Editing a nanobody against a histidine triad protein

The starting design was a nanobody (VHH) that sat with all three CDR loops against a histidine triad (HIT) family protein from Agitococcus, covering the end of a helix and the loops nearby. All structures and outcomes here were computed rather than measured, so real binding may differ.

Target sequence: MPTIFEKIIAGQAPCHKIAETNLALAFLDIRPLSKGHTLVIPKRHSLDLLAIEQHDLFAVMDLAQQVAKRQMTVLAADGITVWQHNRKAGGQDVFHFHTHVIPRWNGKKLNRPAPLATQQELAALAQLLQF

Starting nanobody: EVQLVESGGGLVQAGGSLRLSCAASGRTSSINAVGWFRQAPGKERTFVARILLAIDDTYYADSVKGRFTISRDNAKNTVYLQMNSLKPEDTAIYYCAARSLRRFTTTYQYWGQGTQVTVSS

A model of the two together, with the target as the first chain:
Amino acid sequence: MPTIFEKIIAGQAPCHKIAETNLALAFLDIRPLSKGHTLVIPKRHSLDLLAIEQHDLFAVMDLAQQVAKRQMTVLAADGITVWQHNRKAGGQDVFHFHTHVIPRWNGKKLNRPAPLATQQELAALAQLLQF
Amino acid sequence: EVQLVESGGGLVQAGGSLRLSCAASGRTSSINAVGWFRQAPGKERTFVARILLAIDDTYYADSVKGRFTISRDNAKNTVYLQMNSLKPEDTAIYYCAARSLRRFTTTYQYWGQGTQVTVSS
């Protein structure tokens, strides 16, 4: 069964794209922990850090770095949290490797629980962040 | 370089209101955040409020939440601090400060000269 990420890559589900390379895709999380919370995924399906091929892993992390730099300059983030979960026990909720790039501001806690963002909010953020 | 000029300070009775302005000039397109800080006599400068210019996201110190509002006028390169329900403990020199897009520093690089706010009992 394809995950939602395979559907997004195939153009069968919408997303708010930040950037795309030959091997990787970056788009906004619809339940953001902070404004600008971005997911970076390989275009080829890989389950987790244990399964991903080195070439895809490097492409994902390179794009994640560029996303983080964009968040620092465009959104004036004070810091960036990067995390990645593996398997159910590791907190993975979509079984397609994905890295979270989460901008942070001094004094602000992450949204927990993370509410569903409106399409208007996501579209506006994507326009600012896309590259 | 960016220059910041505060105005709107003065003497006001407790419970009153003031509106501070921070006018920016120079290379203002490089600015991604503006903040207000204050320094009471004999105290260190403390954070009051800030606005992220790209998304108009605001954040306030707990001591001013609900009483102060930061906003901006894009056309005039001006950021405002509306101060309502003023208390004697709000008495301070108020500074505006700006961060630039340059590098990944998180410190405010540009500072105004300050404007005095005095709240009498």
């Amino acid at each position: 069964m394809p995950t939602i990420f395979e559907k997004i890559i195939a153009g069968q589900a919408p997303c708010h794209k930040i950037a795309e390379t030959n091997l990787a895709l970056a788009f906004l999380d619809i339940r953001p922990l902070s404004k600008g919370h971005t997911l970076v995924i390989p275009k080829r399906h890989s389950l987790d850090l244990l399964a991903i091929e080195q070439h895809d892993l490097f492409a994902v992390m390179d794009l994640a770095q560029q996303v983080a730099k964009r968040q620092m300059t465009v959104l004036a983030a004070d810091g960036i949290t990067v995390w990645q979960h593996n398997r159910k026990a590791g907190g993975q909720d979509v079984f397609h490797f994905h890295t979270h790039v989460i901008p942070r501001w001094n004094g602000k806690k992450l949204n927990r629980p993370a509410p569903l963002a409106t399409q208007q909010e996501l579209a506006a953020l994507a326009q600012l962040l896309q590259f | 370089e960016v220059q910041l000029v505060e105005s709107g300070g003065g003497l006001v009775q407790a419970g009153g209101s003031l509106r501070l302005s921070c006018a920016a000039s120079g290379r203002t397109s490089s600015i991604n955040a503006v903040g207000w800080f204050r320094q009471a006599p004999g105290k260190e400068r403390t954070f009051v409020a800030r606005i992220l210019l790209a998304i108009d996201d605001t954040y306030y110190a707990d001591s001013v939440k609900g009483r102060f509002t930061i906003s901006r006028d894009n056309a005039k390169n001006t950021v405002y601090l509306q101060m309502n329900s003023l208390k004697p403990e709000d008495t301070a020199i108020y500074y505006c400060a700006a961060r630039s897009l340059r590098r990944f520093t998180t410190t405010y690089q540009y500072w105004g000269q300050g404007t005095q706010v005095t709240v009498s009992s």

Numbering is sequential along each chain and follows no antibody scheme. In CDR1, N32 hydrogen bonded to the backbone of target T73. In CDR2, L52 and I55 rested on target W105 and K35 respectively, D57 formed salt bridges with target K35 and K108, Y59 lay along target G107 and K108, and R50 sat near the like charge of target K108. In CDR3, R99 engaged target A76, A77 and D78, L101 and F104 leaned on the helix, and T106 touched target D78. Each design was made by editing the best nanobody so far, called the template.

The first edit, I55->V, shortened the isoleucine resting on target K35. Basically, it pushed predicted binding downward, and the template stayed as it was. Valine still reached K35, so the contacts did not explain the drop, although a smaller side chain may have buried less surface.

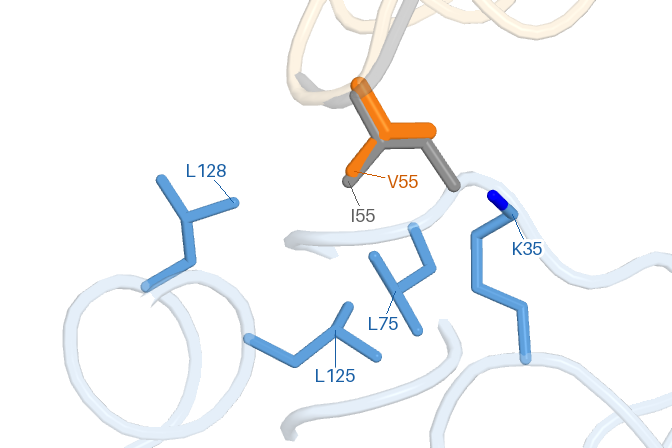
I55->V, with the old side chain in gray, the new one in orange, and target K35, L75, L125 and L128 in blue. Here and below, any dashes link polar atoms that lie close in one sampled model; the discussion ignores those that don't recur across predictions.

L52->M replaced the leucine lying against target W105. Per the model, it probably impaired recognition of the target severely, and it was dropped. The nanobody could no longer be placed reliably. Methionine is also hydrophobic, but it is unbranched and more flexible, which suggested that shape mattered beside the tryptophan ring.

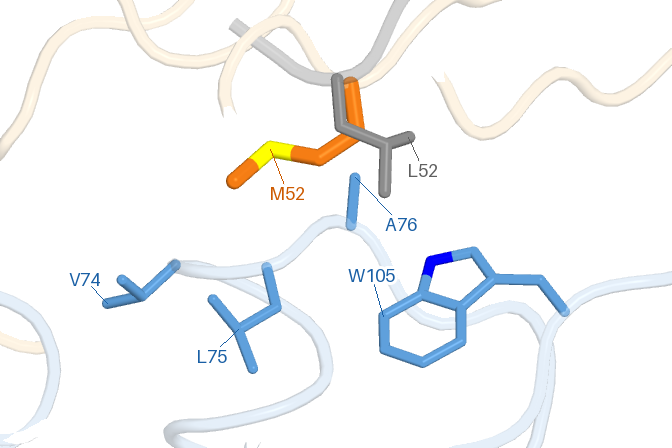
L52->M beside target V74, L75, A76 and W105.

F104->Q put a polar amide in place of the ring that leaned on target K69 and T73. When assessed, the binder was predicted to underperform the template, which was retained. Glutamine touched the same residues, leaving the cause unclear; ordering its flexible chain against the helix may have carried a cost.

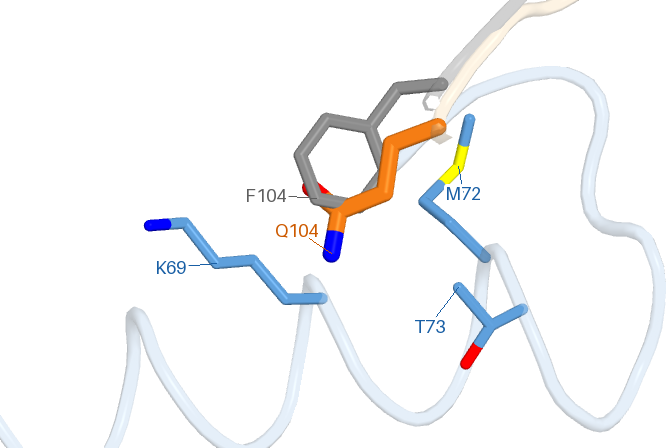
F104->Q beside target K69, M72 and T73.

R99->M removed an arginine that hydrogen bonded to the backbone of target A76 and A77 and formed a salt bridge with target D78. The edit pushed computed binding sharply downward and was discarded. No dependable pose emerged. Methionine keeps much of arginine's length but lacks its charge and hydrogen bond donors, which were likely what this site needed.

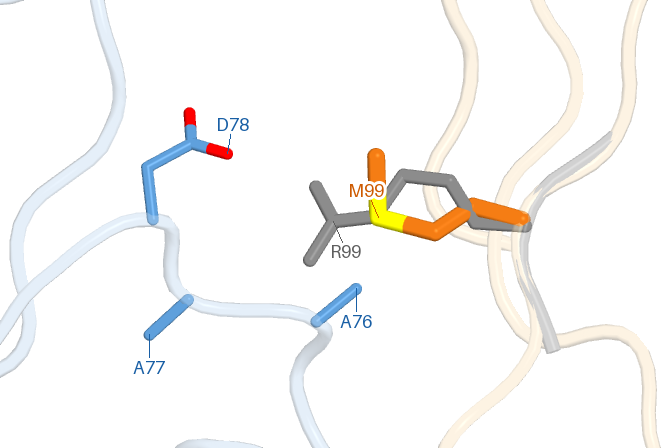
R99->M laid onto the earlier design's pose, with target A76, A77 and D78.

R103->T changed a CDR3 arginine that had no lasting contact with the target. Per the model, it probably enhanced recognition, and this design became the template. Threonine only grazed target T73, hardly enough to explain the gain. Removing a positive charge near target K69 may have helped, as may a change in the loop's preferred shape.

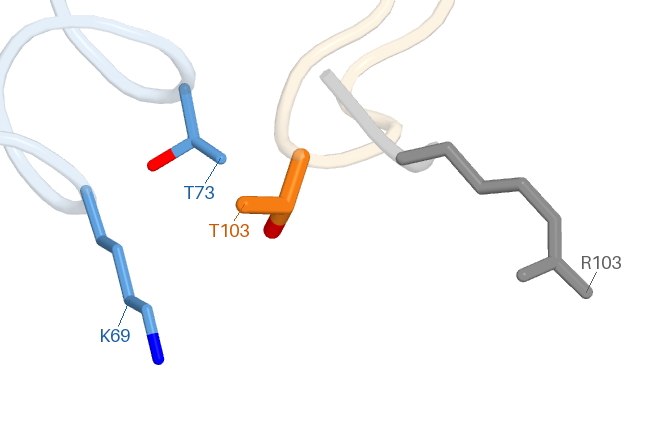
R103->T beside target K69 and T73.

A54->G removed a CDR2 methyl group that, in the new template, rested on target V74. On assessment, the binder was predicted to fall far short of the template, so alanine stayed. The variant had no convincing placement. Glycine probably both gave up a small hydrophobic contact and loosened the loop.

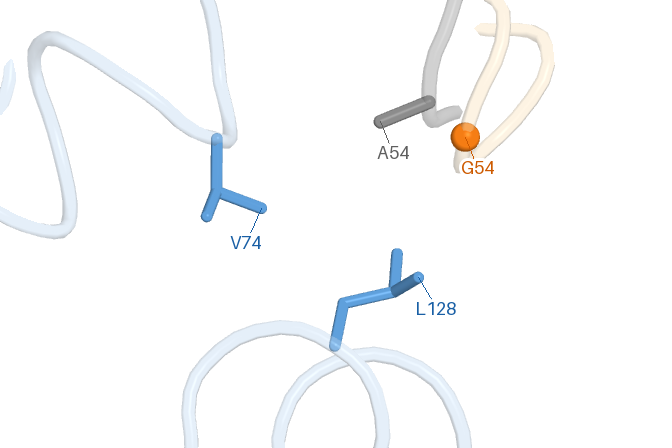
A54->G beside target V74 and L128.

L101->R exchanged the leucine on target T73 for a long, charged side chain. Basically, it pushed predicted binding upward, and it joined R103->T in the template. Arginine lay against the same threonine and formed no new salt bridge, so the contacts left the gain unexplained. Its aliphatic stem may have preserved the packing while its tip suited the surrounding water better.

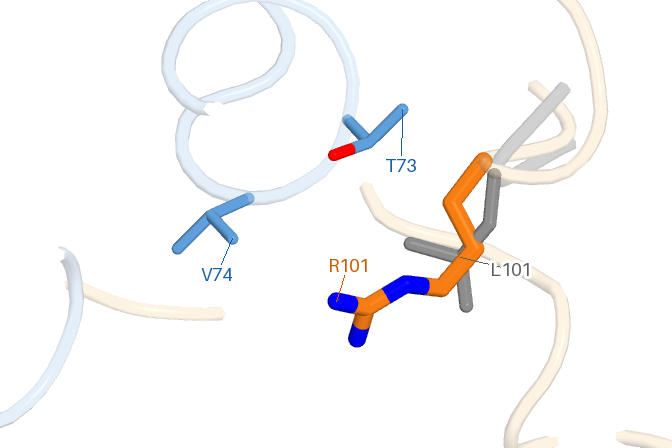
L101->R beside target T73 and V74.

L52->H put an imidazole ring where leucine met target W105. According to the model, it probably did great harm to recognition, and it was not kept. The pose became too uncertain to read contacts from. Histidine can stack on tryptophan, but here a flat, polar ring seemed a poor substitute for leucine's branched shape.

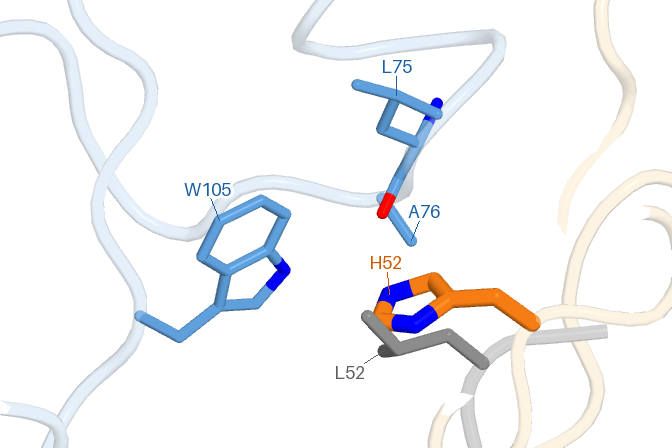
L52->H beside target L75, A76 and W105.

N32->M replaced the asparagine that now hydrogen bonded to the backbone of target M72 and T73 and touched target A76. The binder underperformed the template by a wide predicted margin and was set aside. Methionine merely brushed target T73, V74 and A76. Binder D57 gained packing against target K35, while binder A54 lost target V74. Backbone carbonyls at a helix end often lack partners, and asparagine probably satisfied them in a way methionine could not.

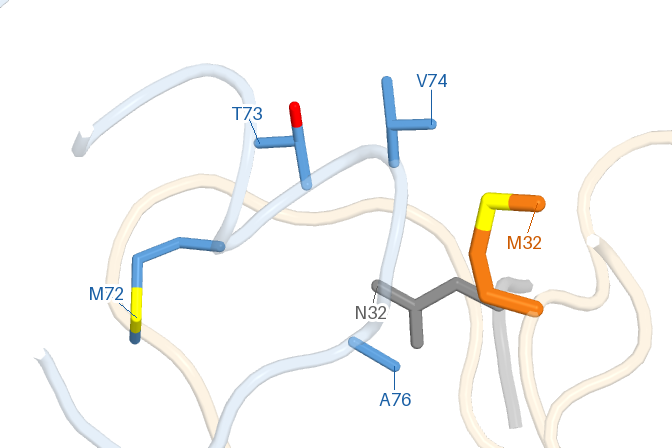
N32->M beside target M72, T73, V74 and A76.

I55->W enlarged a residue that, in this template, only skimmed target K35, L75, L125 and L128. It pushed modelled binding downward, and the template was unchanged. Tryptophan settled against target K35, L75 and W105, but binder A54 lost target V74, binder D57 lost its salt bridge to target K35, and binder F104 lost target M72. The bulky ring apparently made its own contacts at the expense of others.

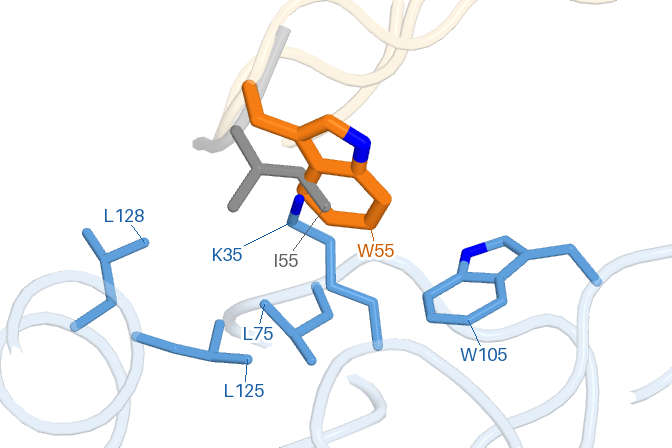
I55->W among target K35, L75, W105, L125 and L128.

A54->R + T106->F enlarged both the alanine on target V74 and the threonine on target D78. Per the model, the pair probably impaired recognition badly, and neither edit was kept. No reliable arrangement of the complex was found. Crowding at either position was plausible, but the two effects could not be separated.

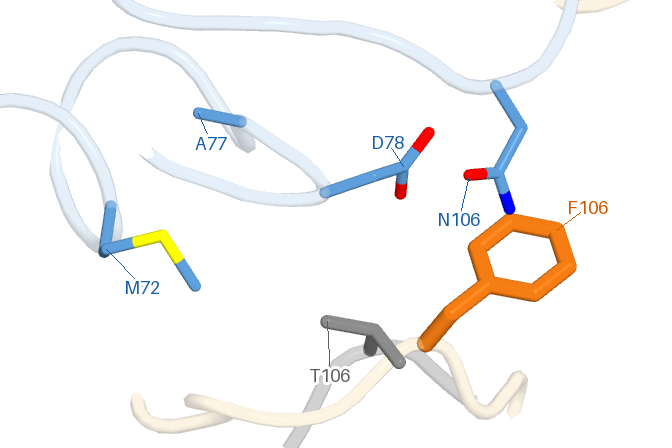
T106->F beside target M72, A77, D78 and N106.

R99->G removed the whole side chain that reached target A76, A77 and D78. When assessed, the binder was expected to perform far below the template, so arginine remained. The nanobody again lacked a trustworthy pose. As with methionine, the missing hydrogen bonds and salt bridge were the likely cause, perhaps compounded by a floppier CDR3.

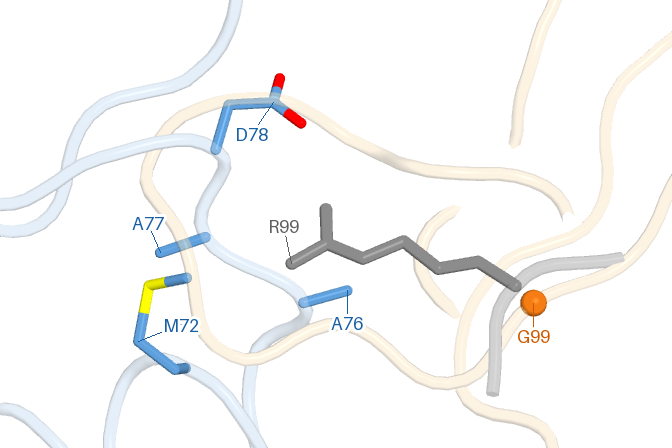
R99->G laid onto the earlier design's pose, with target M72, A76, A77 and D78.

R50->D + R99->N reversed the charge next to target K108 and put a short amide in place of the arginine on target A76, A77 and D78. Together they drove predicted binding steeply downward, and both were dropped. The placement was too doubtful to show whether aspartate paired with the lysine. Losing R99 could have accounted for the result alone, so the design said little about position 50.

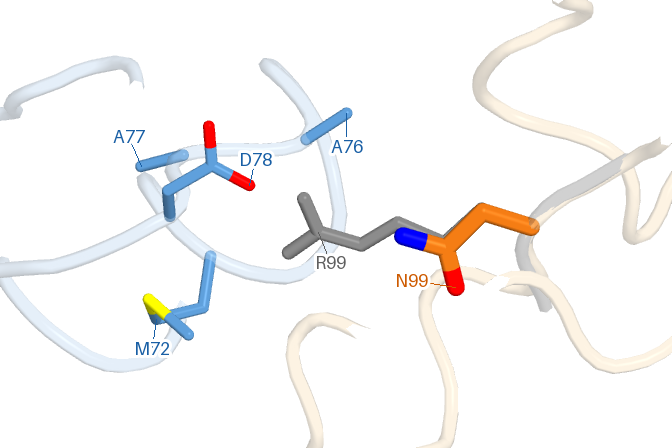
R99->N laid onto the earlier design's pose, with target M72, A76, A77 and D78.

I55->L + F104->T changed the isoleucine lightly touching target K35, L75, L125 and L128, along with the ring on target K69, M72 and T73. Per the model, the pair probably enhanced recognition, and both edits entered the template. Leucine nestled against target K35, L75 and W105, threonine kept target K69 and M72, and binder A54 gained target L128. Leucine may have filled the space that tryptophan had reached without displacing its neighbours, but neither edit was tried alone, so neither could be credited.

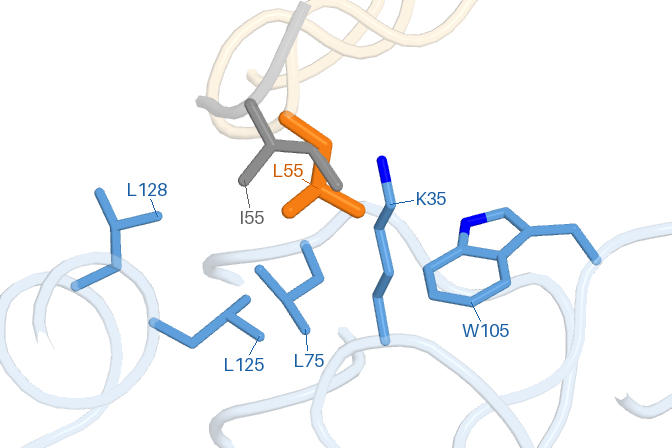
I55->L among target K35, L75, W105, L125 and L128.

L55->W + T106->V enlarged the leucine on target K35, L75 and W105 and swapped a hydroxyl for a methyl in the threonine on target D78. The binder underperformed the template in the prediction and was not carried forward. Both new side chains kept those partners, but binder A54 lost target L128 and binder R101 lost target T73. This echoed the earlier disturbance from tryptophan, although valine beside a carboxylate may also have contributed.

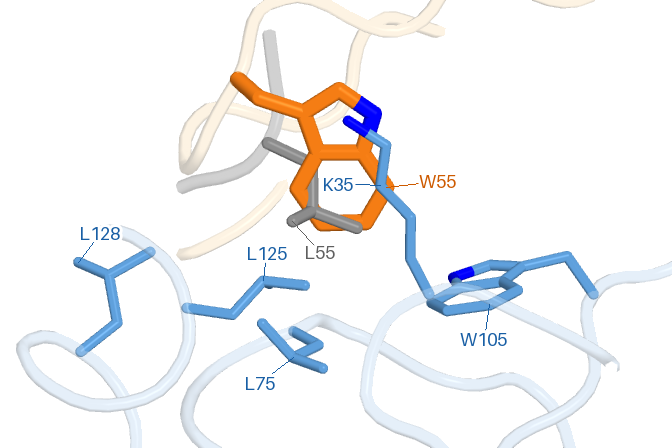
L55->W among target K35, L75, W105, L125 and L128.

L52->G took away the side chain lying on target W105. Basically, it pushed computed binding downward, and leucine stayed. Glycine made no consistent contact, and its surroundings rearranged. Binder R50 left target K108 to form a salt bridge with target D78 and a hydrogen bond to the backbone of target A76, and binder Y59 gained target N106. Meanwhile, binder A54 lost target L128, and binder D57 lost its salt bridge to target K108. A gap may have allowed partial compensation that ill-fitting methionine or histidine did not, though those were tried on earlier templates.

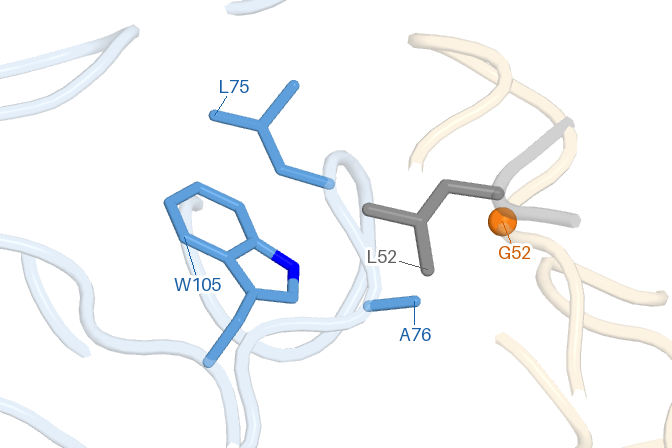
L52->G beside target L75, A76 and W105.

R99->I put a branched hydrophobic residue in place of the arginine bonded to target A76, A77 and D78. By the model's account, it probably impaired recognition severely, and the template stood. No credible pose remained. Like the other replacements here, isoleucine presumably could not supply arginine's combination of reach, charge and hydrogen bond donors.

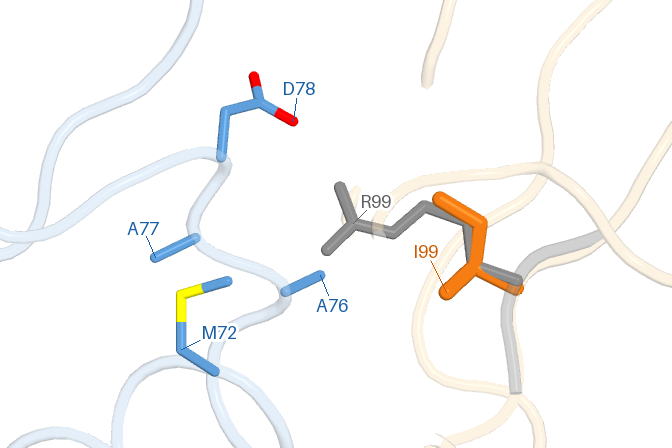
R99->I laid onto the earlier design's pose, with target M72, A76, A77 and D78.

The best design overall carried I55->L + L101->R + R103->T + F104->T. It was predicted to bind far better than the start, and its interface was modelled with confidence.

Final nanobody: EVQLVESGGGLVQAGGSLRLSCAASGRTSSINAVGWFRQAPGKERTFVARILLALDDTYYADSVKGRFTISRDNAKNTVYLQMNSLKPEDTAIYYCAARSRRTTTTTYQYWGQGTQVTVSS

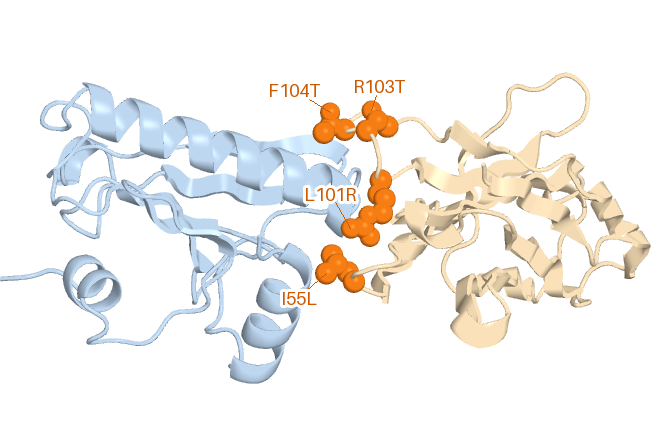
The whole final complex, with the target in pale blue, the binder in pale orange and the side chains that differ from the start as orange spheres.

Against this target, the predictions favored polar anchors around the helix end, with closely fitted hydrophobic packing beside them. The anchors were binder R99, on target D78 and the backbone of A76 and A77, and binder N32, on the backbone of target M72 and T73. The packing came from CDR2: leucine at 52 against target W105, alanine at 54 against target V74 and L128, and a medium-sized aliphatic residue at 55, leucine in the best design, against target K35, L75 and W105. Binder D57 and Y59 also met target K108, but were never varied.

Along the helix, the predictions favored arginine over leucine at binder position 101 and threonine over arginine at 103, and they accepted threonine at 104 in the company of L55. They argued against replacing R99 or L52, trading the amide at 32 for methionine, putting glycine at 54 or glutamine at 104, and making position 55 as small as valine or as large as tryptophan.